# Side-chain swaps in a minibinder against Schistosoma NADPH–hemoprotein reductase

A tryptophan, second from the end of the target chain, marked one edge of the binding site, beside strands rich in hydrophobic side chains. The target was NADPH–hemoprotein reductase from Schistosoma, possibly just one domain of it, and the binder was a 73-residue helical minibinder. Every structure and binding outcome here was predicted by computer rather than measured.

Target sequence: MHVYFLVGKNGQMVLFFGCRHENEDFIYSDELKQACSTGLLEMFTAFSRDSPDGNKVYVQHKMLEMGNMVWKLLDECYAYIYVCGDAAGMVRDMQLCLIELVVQHSKLTREAATSYILNLRKQGRYRTDVWK

Starting binder: MSESDKRLLEVLAEAGEELGPDDALAEGFRYIAERLEKGESVSPAAKIFLRLFAEQDSPMAERIREILEEEEQ

This is the structural model for those sequences.
Amino acid sequence: MHVYFLVGKNGQMVLFFGCRHENEDFIYSDELKQACSTGLLEMFTAFSRDSPDGNKVYVQHKMLEMGNMVWKLLDECYAYIYVCGDAAGMVRDMQLCLIELVVQHSKLTREAATSYILNLRKQGRYRTDVWK
Amino acid sequence: MSESDKRLLEVLAEAGEELGPDDALAEGFRYIAERLEKGESVSPAAKIFLRLFAEQDSPMAERIREILEEEEQ
């Protein structure tokens, strides 16, 4: 179970949620389906093993797809971001994906984008946990 | 505001204080608590986040889970 949860100072909340299968691994799938069916741009899902063509889709791929919106939350809305994955390696990859997002949507070098993300942690705007 | 909303507000506020200032999880909890205090609706994303968090094996998650389960009764 993998999560990016963002809270902008404008009051906007956005959830990126990923797991293996919607029908097998997601405990609250009915609530999730209802939220997604409303067409709100506040909740995004990835089910890594439900792709019809067998390609795996991870939550970080979905976050990159919505990268302009995420960057605006961070840069313009001064968002707080909480990241959780089921293993330390997954959380590390999710952080690397955040850095790539900043590179793609800012004028920062990769070195400066890395510093930007690490400074969010120093500011208390970025937290990571491992959930099992 | 309902009694379960009042209890959730209190637990989220306490959780935010335990985590301390300058913490992204604490800020999420404080934001949700502020919406509950004002009587405003909590977004679907926040509701699902709380339910996912409540499944974790931690004392903070257990407190939230107990309130959510009581609402179902």
């Amino acid at each position: 179970m993998h999560v990016y949860f963002l809270v902008g100072k404008n009051g906007q909340m956005v959830l990126f949620f990923g797991c293996r299968h919607e029908n097998e691994d997601f405990i609250y799938s009915d609530e999730l389906k209802q939220a997604c069916s409303t067409g709100l741009l506040e909740m995004f899902t990835a089910f890594s093993r439900d792709s019809p063509d067998g390609n795996k889709v991870y939550v970080q791929h979905k976050m990159l797809e919505m990268g302009n919106m995420v960057w605006k939350l961070l840069d313009e809305c001064y968002a707080y971001i909480y990241v959780c994955g089921d293993a330390a390696g997954m959380v590390r990859d999710m952080q690397l994906c955040l850095i790539e997002l900043v590179v793609q949507h800012s004028k920062l070098t990769r070195e400066a984008a890395t510093s930007y993300i690490l400074n969010l942690r120093k500011q208390g705007r970025y937290r990571t946990d491992v959930w099992k | 505001m309902s009694e379960s909303d009042k209890r959730l507000l209190e637990v989220l506020a306490e959780a935010g204080e335990e985590l301390g200032p300058d913490d992204a999880l604490a800020e999420g909890f404080r934001y949700i608590a502020e919406r509950l205090e004002k009587g405003e609706s909590v977004s679907p994303a926040a509701k699902i986040f709380l339910r996912l968090f409540a499944e974790q094996d931690s004392p903070m998650a257990e407190r939230i889970r107990e309130i959510l389960e009581e609402e179902e009764q």

The binder met the target mainly through helices 2 and 3. A script made each candidate from the best design so far, against which it was then ranked. Swapped residues always belong to the binder, and the partners they touched belong to the target.

## Candidate 1: V11A, D22A, Y31F, I67L

Binder Tyr31, on helix 2, lay against target Val7, Gly11 and Met13 and hydrogen-bonded to the Gly11 backbone. Asp22 grazed Gln123 and Gly124, while Val11 and Ile67 had no steady partners. This candidate ranked far lower, with no reliable placement on the target. Phenylalanine lacks tyrosine's hydroxyl, but four simultaneous swaps left the cause open.

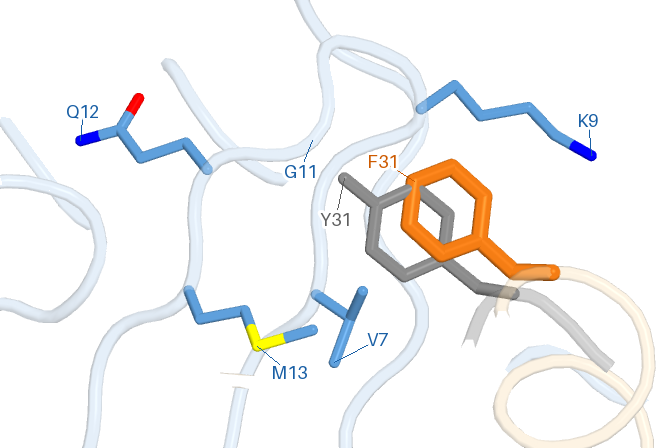
Y31F, with the old side chain gray, the new one orange, and target residues including Val7, Gly11 and Met13 blue. These views use one predicted model apiece and draw its polar contacts as dashes; the text counts only contacts that most of the models share.

## Candidate 2: Y31K, R51K

Lysine replaced both Tyr31 and helix 3's Arg51, which had touched target Tyr28 and formed a salt bridge with Glu31. The pair ranked far lower, and no convincing complex emerged. A charge beside hydrophobic Val7 and Met13 may have been costly.

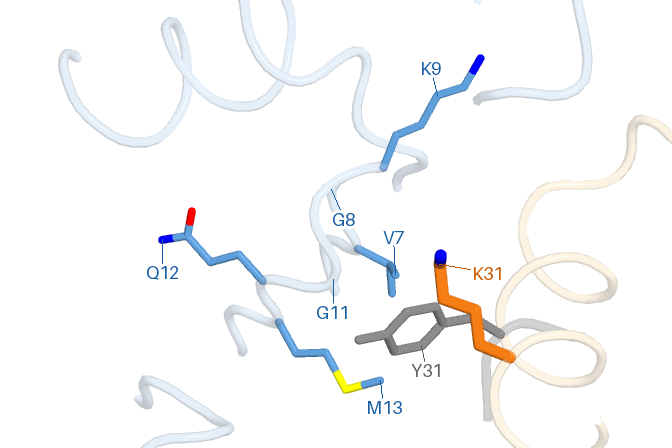
Y31K beside target Val7, Gly11 and Met13.

## Candidate 3: E27Q, Y31V, E55R, Q56K

Tyr31 changed along with Glu27, which rested on target Tyr80, Glu55, which skimmed Ile27 and Tyr28, and Gln56, which touched Trp131. The candidate ranked higher, and all four swaps were carried forward.

Val31 kept tyrosine's three partners without its hydrogen bond, and Gln27 stayed on Tyr80. Arg55 reached Trp131, while Lys56 formed a salt bridge with Asp129 despite the nearby positive Arg127. Arginine suits aromatic rings, so these pairings plausibly helped, though no swap was isolated.

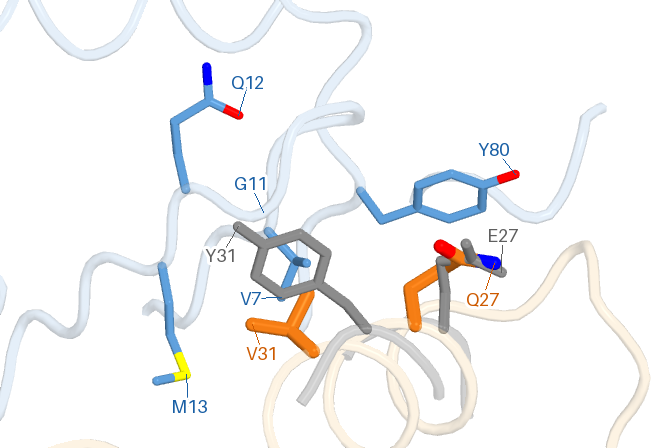
Y31V and E27Q with target Val7, Met13 and Tyr80.

## Candidate 4: L25V, P44I, A45G

Helix 2's Leu25 contacted target Tyr82 and Arg127. Early in helix 3, Pro44 met Tyr28 and Glu31, and Ala45 met Glu42. The result ranked far lower and could not be docked confidently. Valine's shorter reach or glycine's loosening of the helix could have contributed.

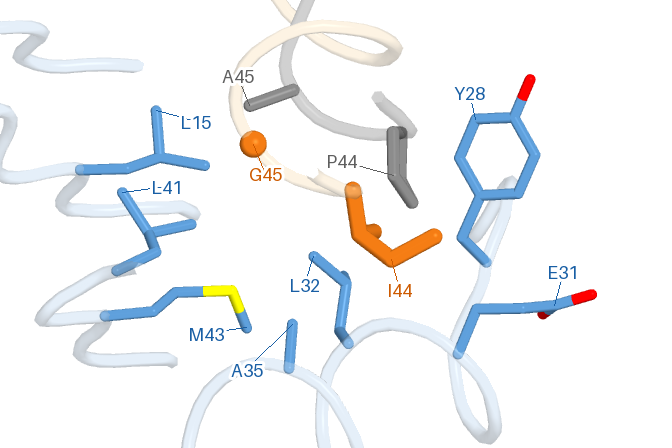
P44I and A45G near target Tyr28, Glu31 and Leu32.

## Candidate 5: A24G, G28V, R35L, K56H

Ala24 sat against target Tyr80, Ile81 and Tyr82, and Gly28 brushed Phe5 and Val7. Arg35 hydrogen-bonded to Gly11, touched Met13 and paired with Glu42, while Lys56 paired with Asp129. Together the swaps ranked far lower.

The binder shifted. Val28 met Val7 and Tyr80, and His56 touched Asp129, but Gly24 and Leu35 made only glancing contact. The two lost salt bridges and added bulk at position 28 were plausible causes.

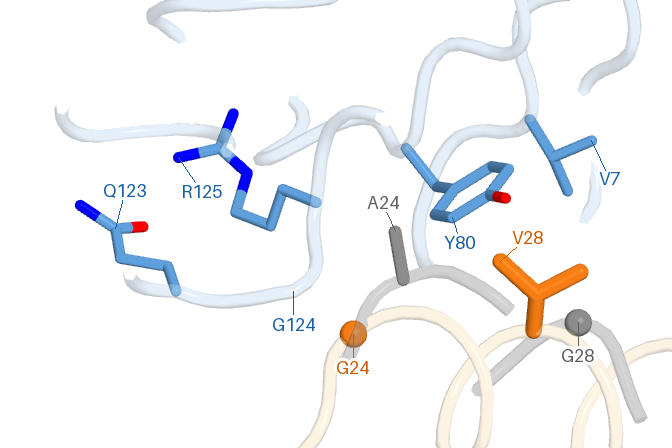
A24G and G28V near target Val7, Tyr80 and Gly124, with the old binder overlaid on the new pose.

## Candidate 6: Q27M, I32V, L52E

Gln27 leaned on target Tyr80, Ile32 hardly reached Met13, and helix 3's Leu52 covered Met1 and Val3. The ranking was essentially unchanged, and the swaps were not kept. Met27 added Val7 and Lys9, Val32 remained marginal, and Glu52 hydrogen-bonded to Tyr28 and Trp131. The cost of partly burying a charge may have offset these gains.

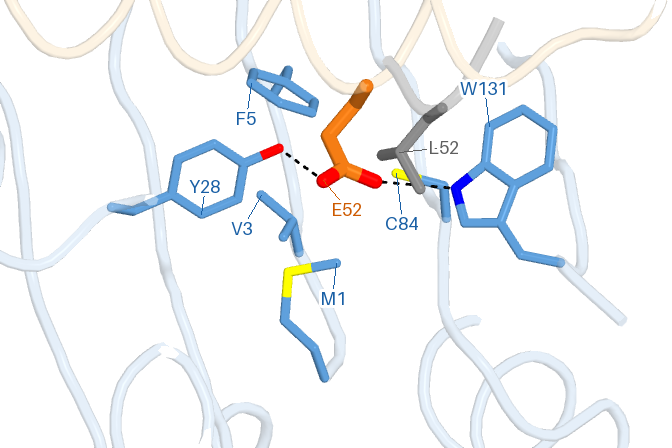
L52E among target Met1, Tyr28 and Trp131.

## Candidate 7: F49V, K56Y

Phe49, midway along helix 3, rested on target Phe5, and Lys56 held its salt bridge to Asp129. This version ranked far lower, with no dependable binding arrangement. Losing an aromatic contact, a charge pair or both could explain it.

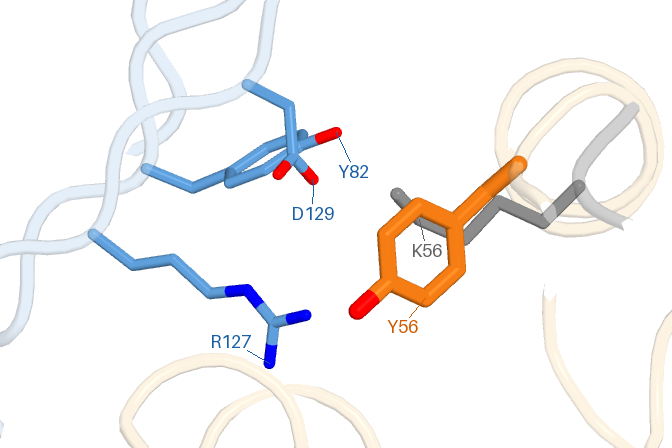
K56Y overlaid on the earlier pose, near target Tyr82, Arg127 and Asp129.

## Candidate 8: V31A, P44D, R55D

Val31 covered target Val7, Gly11 and Met13, Pro44 adjoined Tyr28 and Glu31, and Arg55 lay on Trp131. A far lower rank followed, and the binder's position was uncertain. Asp44 may have repelled Glu31, while the other swaps shortened contacting side chains.

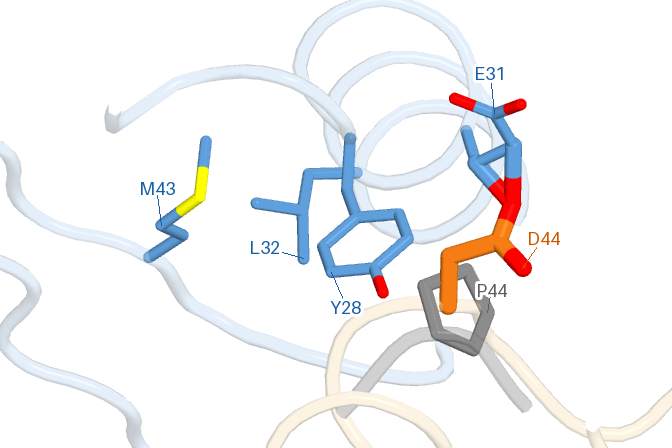
P44D beside target Tyr28, Glu31 and Leu32.

## Candidate 9: Q27L, P44D, I48T, R55D

The same two aspartates came with swaps at Gln27, on target Tyr80, and Ile48, on Leu15, Phe17 and Met43. This combination also ranked far lower and gave no trustworthy complex. The shared aspartates were natural suspects, though neither was tested alone.

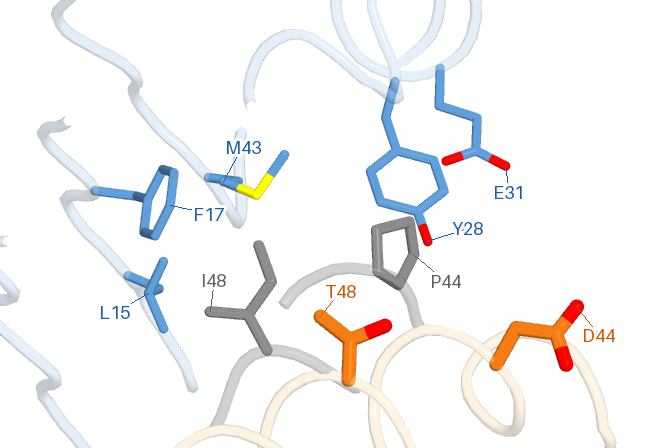
I48T and P44D overlaid on the earlier pose, near target Leu15, Phe17 and Glu31.

## Candidate 10: P44Y, A45H, F49Y, R55I

These four helix 3 positions had touched target Tyr28 and Glu31, Glu42, Phe5, and Trp131, respectively. The candidate ranked far lower, without a credible fit. Larger rings at positions 44 and 45 might have crowded the helix away.

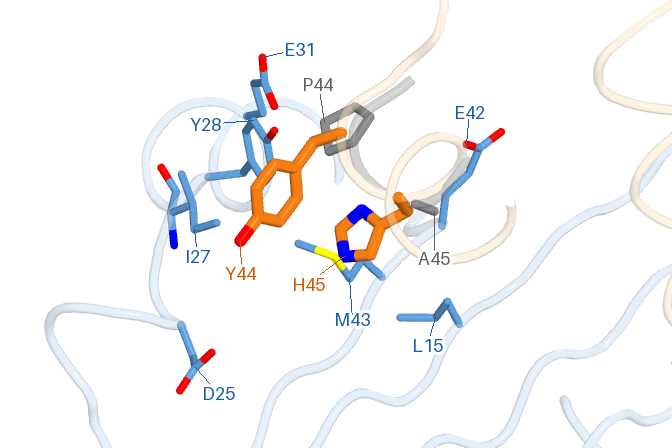
A45H and P44Y overlaid on the earlier pose, near target Tyr28, Glu31 and Glu42.

## Candidate 11: L25F, R35L, L52R

Leu25 met target Tyr82 and Arg127, Arg35 engaged Gly11, Met13 and Glu42, and Leu52 touched Met1 and Val3. With all three replaced, the design ranked far lower and its placement was unresolved. Leucine cannot supply Arg35's polar bonds, and a long cation at position 52 may have fitted poorly.

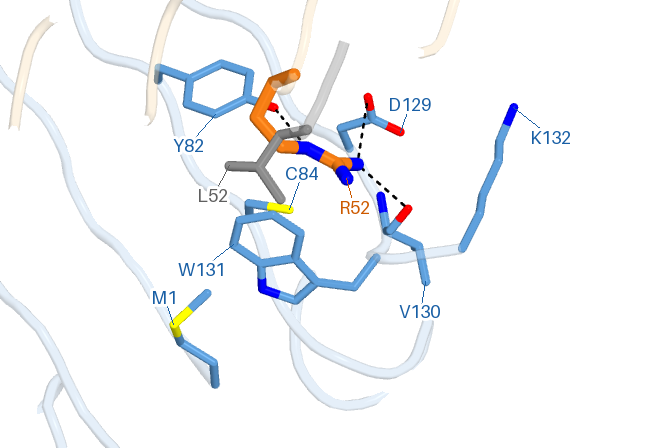
L52R near target Met1, Cys84 and Trp131.

## Candidate 12: I48T, R51K, L52F

Ile48 sat on target Leu15, Phe17 and Met43, Arg51 now had no steady partner, and Leu52 lay on Met1 and Val3. The trio ranked higher and became the best design so far.

Thr48, branched like isoleucine, kept all three partners. Lys51 reached Ile27, Phe52 added Cys84, and binder Ala24 regained a backbone hydrogen bond to target Gly124 that the starting design had made. Fuller hydrophobic packing may have helped. The acceptance of R51K here also pointed toward Y31K as candidate 2's likelier problem.

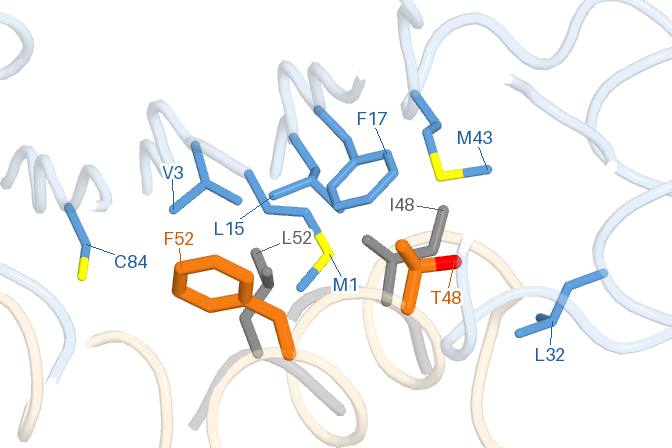
I48T and L52F near target Val3, Leu15 and Cys84, with the old binder overlaid on the new pose.

## Candidate 13: G28A, A33G

On helix 2, Gly28 only grazed target Phe5 and Val7, and Ala33 had no lasting contact. This candidate ranked lower. Ala28 touched Val7 and Gly33 stayed unengaged, but binder Ala24 lost target Tyr80, Ile81 and Tyr82. The added methyl may have nudged the helix, or the new glycine may have destabilized it.

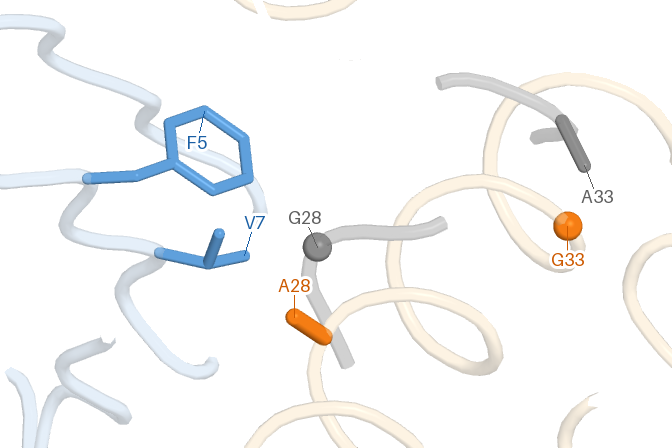
G28A and A33G with target Phe5 and Val7.

## Candidate 14: T48A, K51Y

Thr48 contacted target Leu15, Phe17 and Met43, and Lys51 contacted Ile27. The two swaps ranked far lower. Ala48 met only Leu32, and Tyr51 moved to Tyr28. Alanine was probably too small for the hydrophobic patch, though tyrosine may have shared the blame.

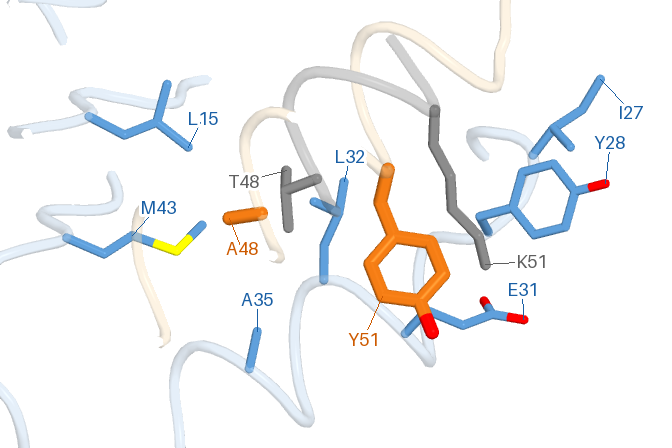
T48A and K51Y near target Leu15, Tyr28 and Leu32.

## Candidate 15: L12F, D57P

Helix 1's Leu12 had no steady partner, and Asp57, in the loop after helix 3, brushed target Lys132. The design ranked higher, so both swaps were kept. Pro57 settled against Lys132, while Phe12 remained off the interface. A stiffer loop or better internal packing was possible, but the contacts alone explained little.

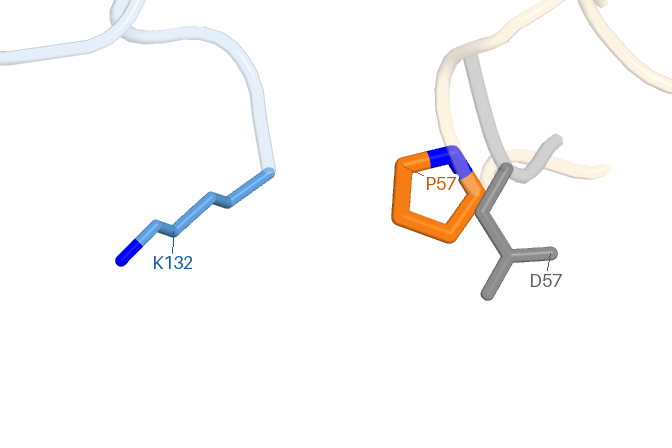
D57P beside target Lys132.

## Candidate 16: R35M, A45L

Arg35 engaged target Gly11, Met13 and Glu42, and Ala45 also touched Glu42. This pair ranked far lower. Leu45 added Met13 and Leu15, but Met35 held no steady contact, and binder Val31 lost target Val7. The extra packing apparently could not replace arginine's polar bonds, or itself displaced helix 2.

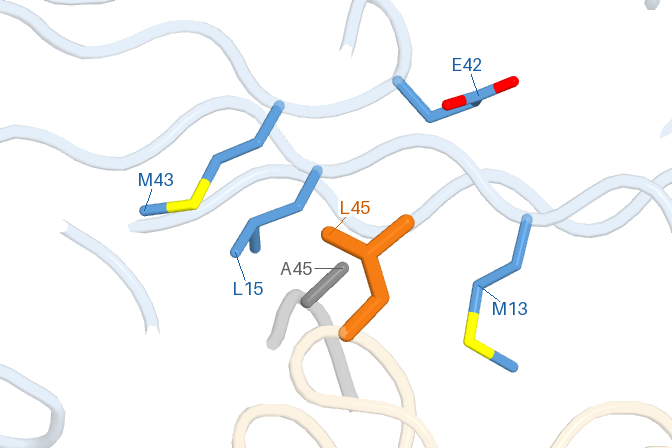
A45L among target Met13, Leu15 and Glu42.

## Candidate 17: Q27L, P44D, T48D, K56R

Gln27 touched target Tyr80, Pro44 now rested on Leu32 and Ala35, Thr48 covered its hydrophobic patch, and Lys56 paired with Asp129. The candidate ranked far lower, with no reliable complex. Two carboxylates facing nonpolar surface offered the likeliest explanation.

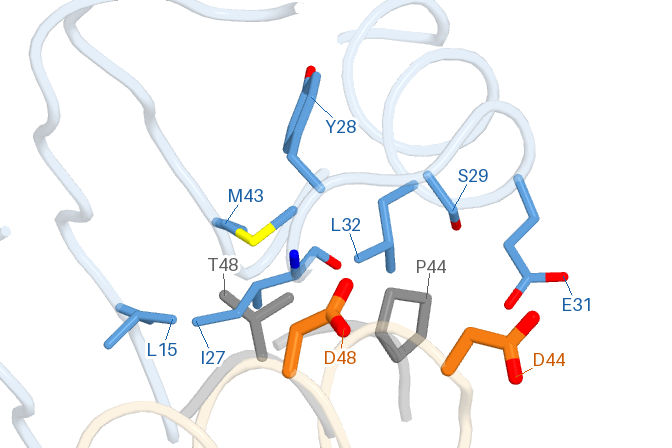
T48D and P44D overlaid on the earlier pose, near target Leu15, Glu31 and Leu32.

## The final design

Candidate 15 was the overall best and ranked far higher than the start, with a confidently predicted interface. It carried L12F, E27Q, Y31V, I48T, R51K, L52F, E55R, Q56K and D57P.

Final binder: MSESDKRLLEVFAEAGEELGPDDALAQGFRVIAERLEKGESVSPAAKTFLKFFARKPSPMAERIREILEEEEQ

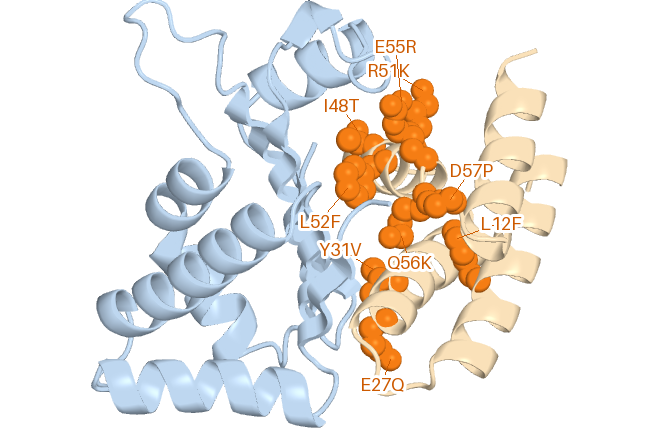
The final complex, with the target pale blue, the binder pale orange and side chains that differ from the start as orange spheres.

## What this target wants from a binder

Because swaps always came in groups, these preferences are inferences. On binder helix 2, the predictions favored small residues at 24 and 28, leucine at 25 against target Tyr82, and a compact hydrophobe at 31 over Val7 and Met13. They also favored Arg35, which reached both the target's Gly11 backbone and Glu42.

On helix 3, they favored compact Pro44 and Ala45, a branched, uncharged residue at 48 over target Leu15, Phe17 and Met43, and phenylalanines at 49 and 52 against the hydrophobic strands. Further along, the preferred pattern put binder Arg55 on target Trp131, Lys56 beside Asp129 and Pro57 against Lys132.

The predictions disfavored combinations that put aspartate at binder positions 44, 48 or 55, added bulk at 28, 44 or 45, cut 48 to alanine, or replaced Leu25, Arg35 or Phe49.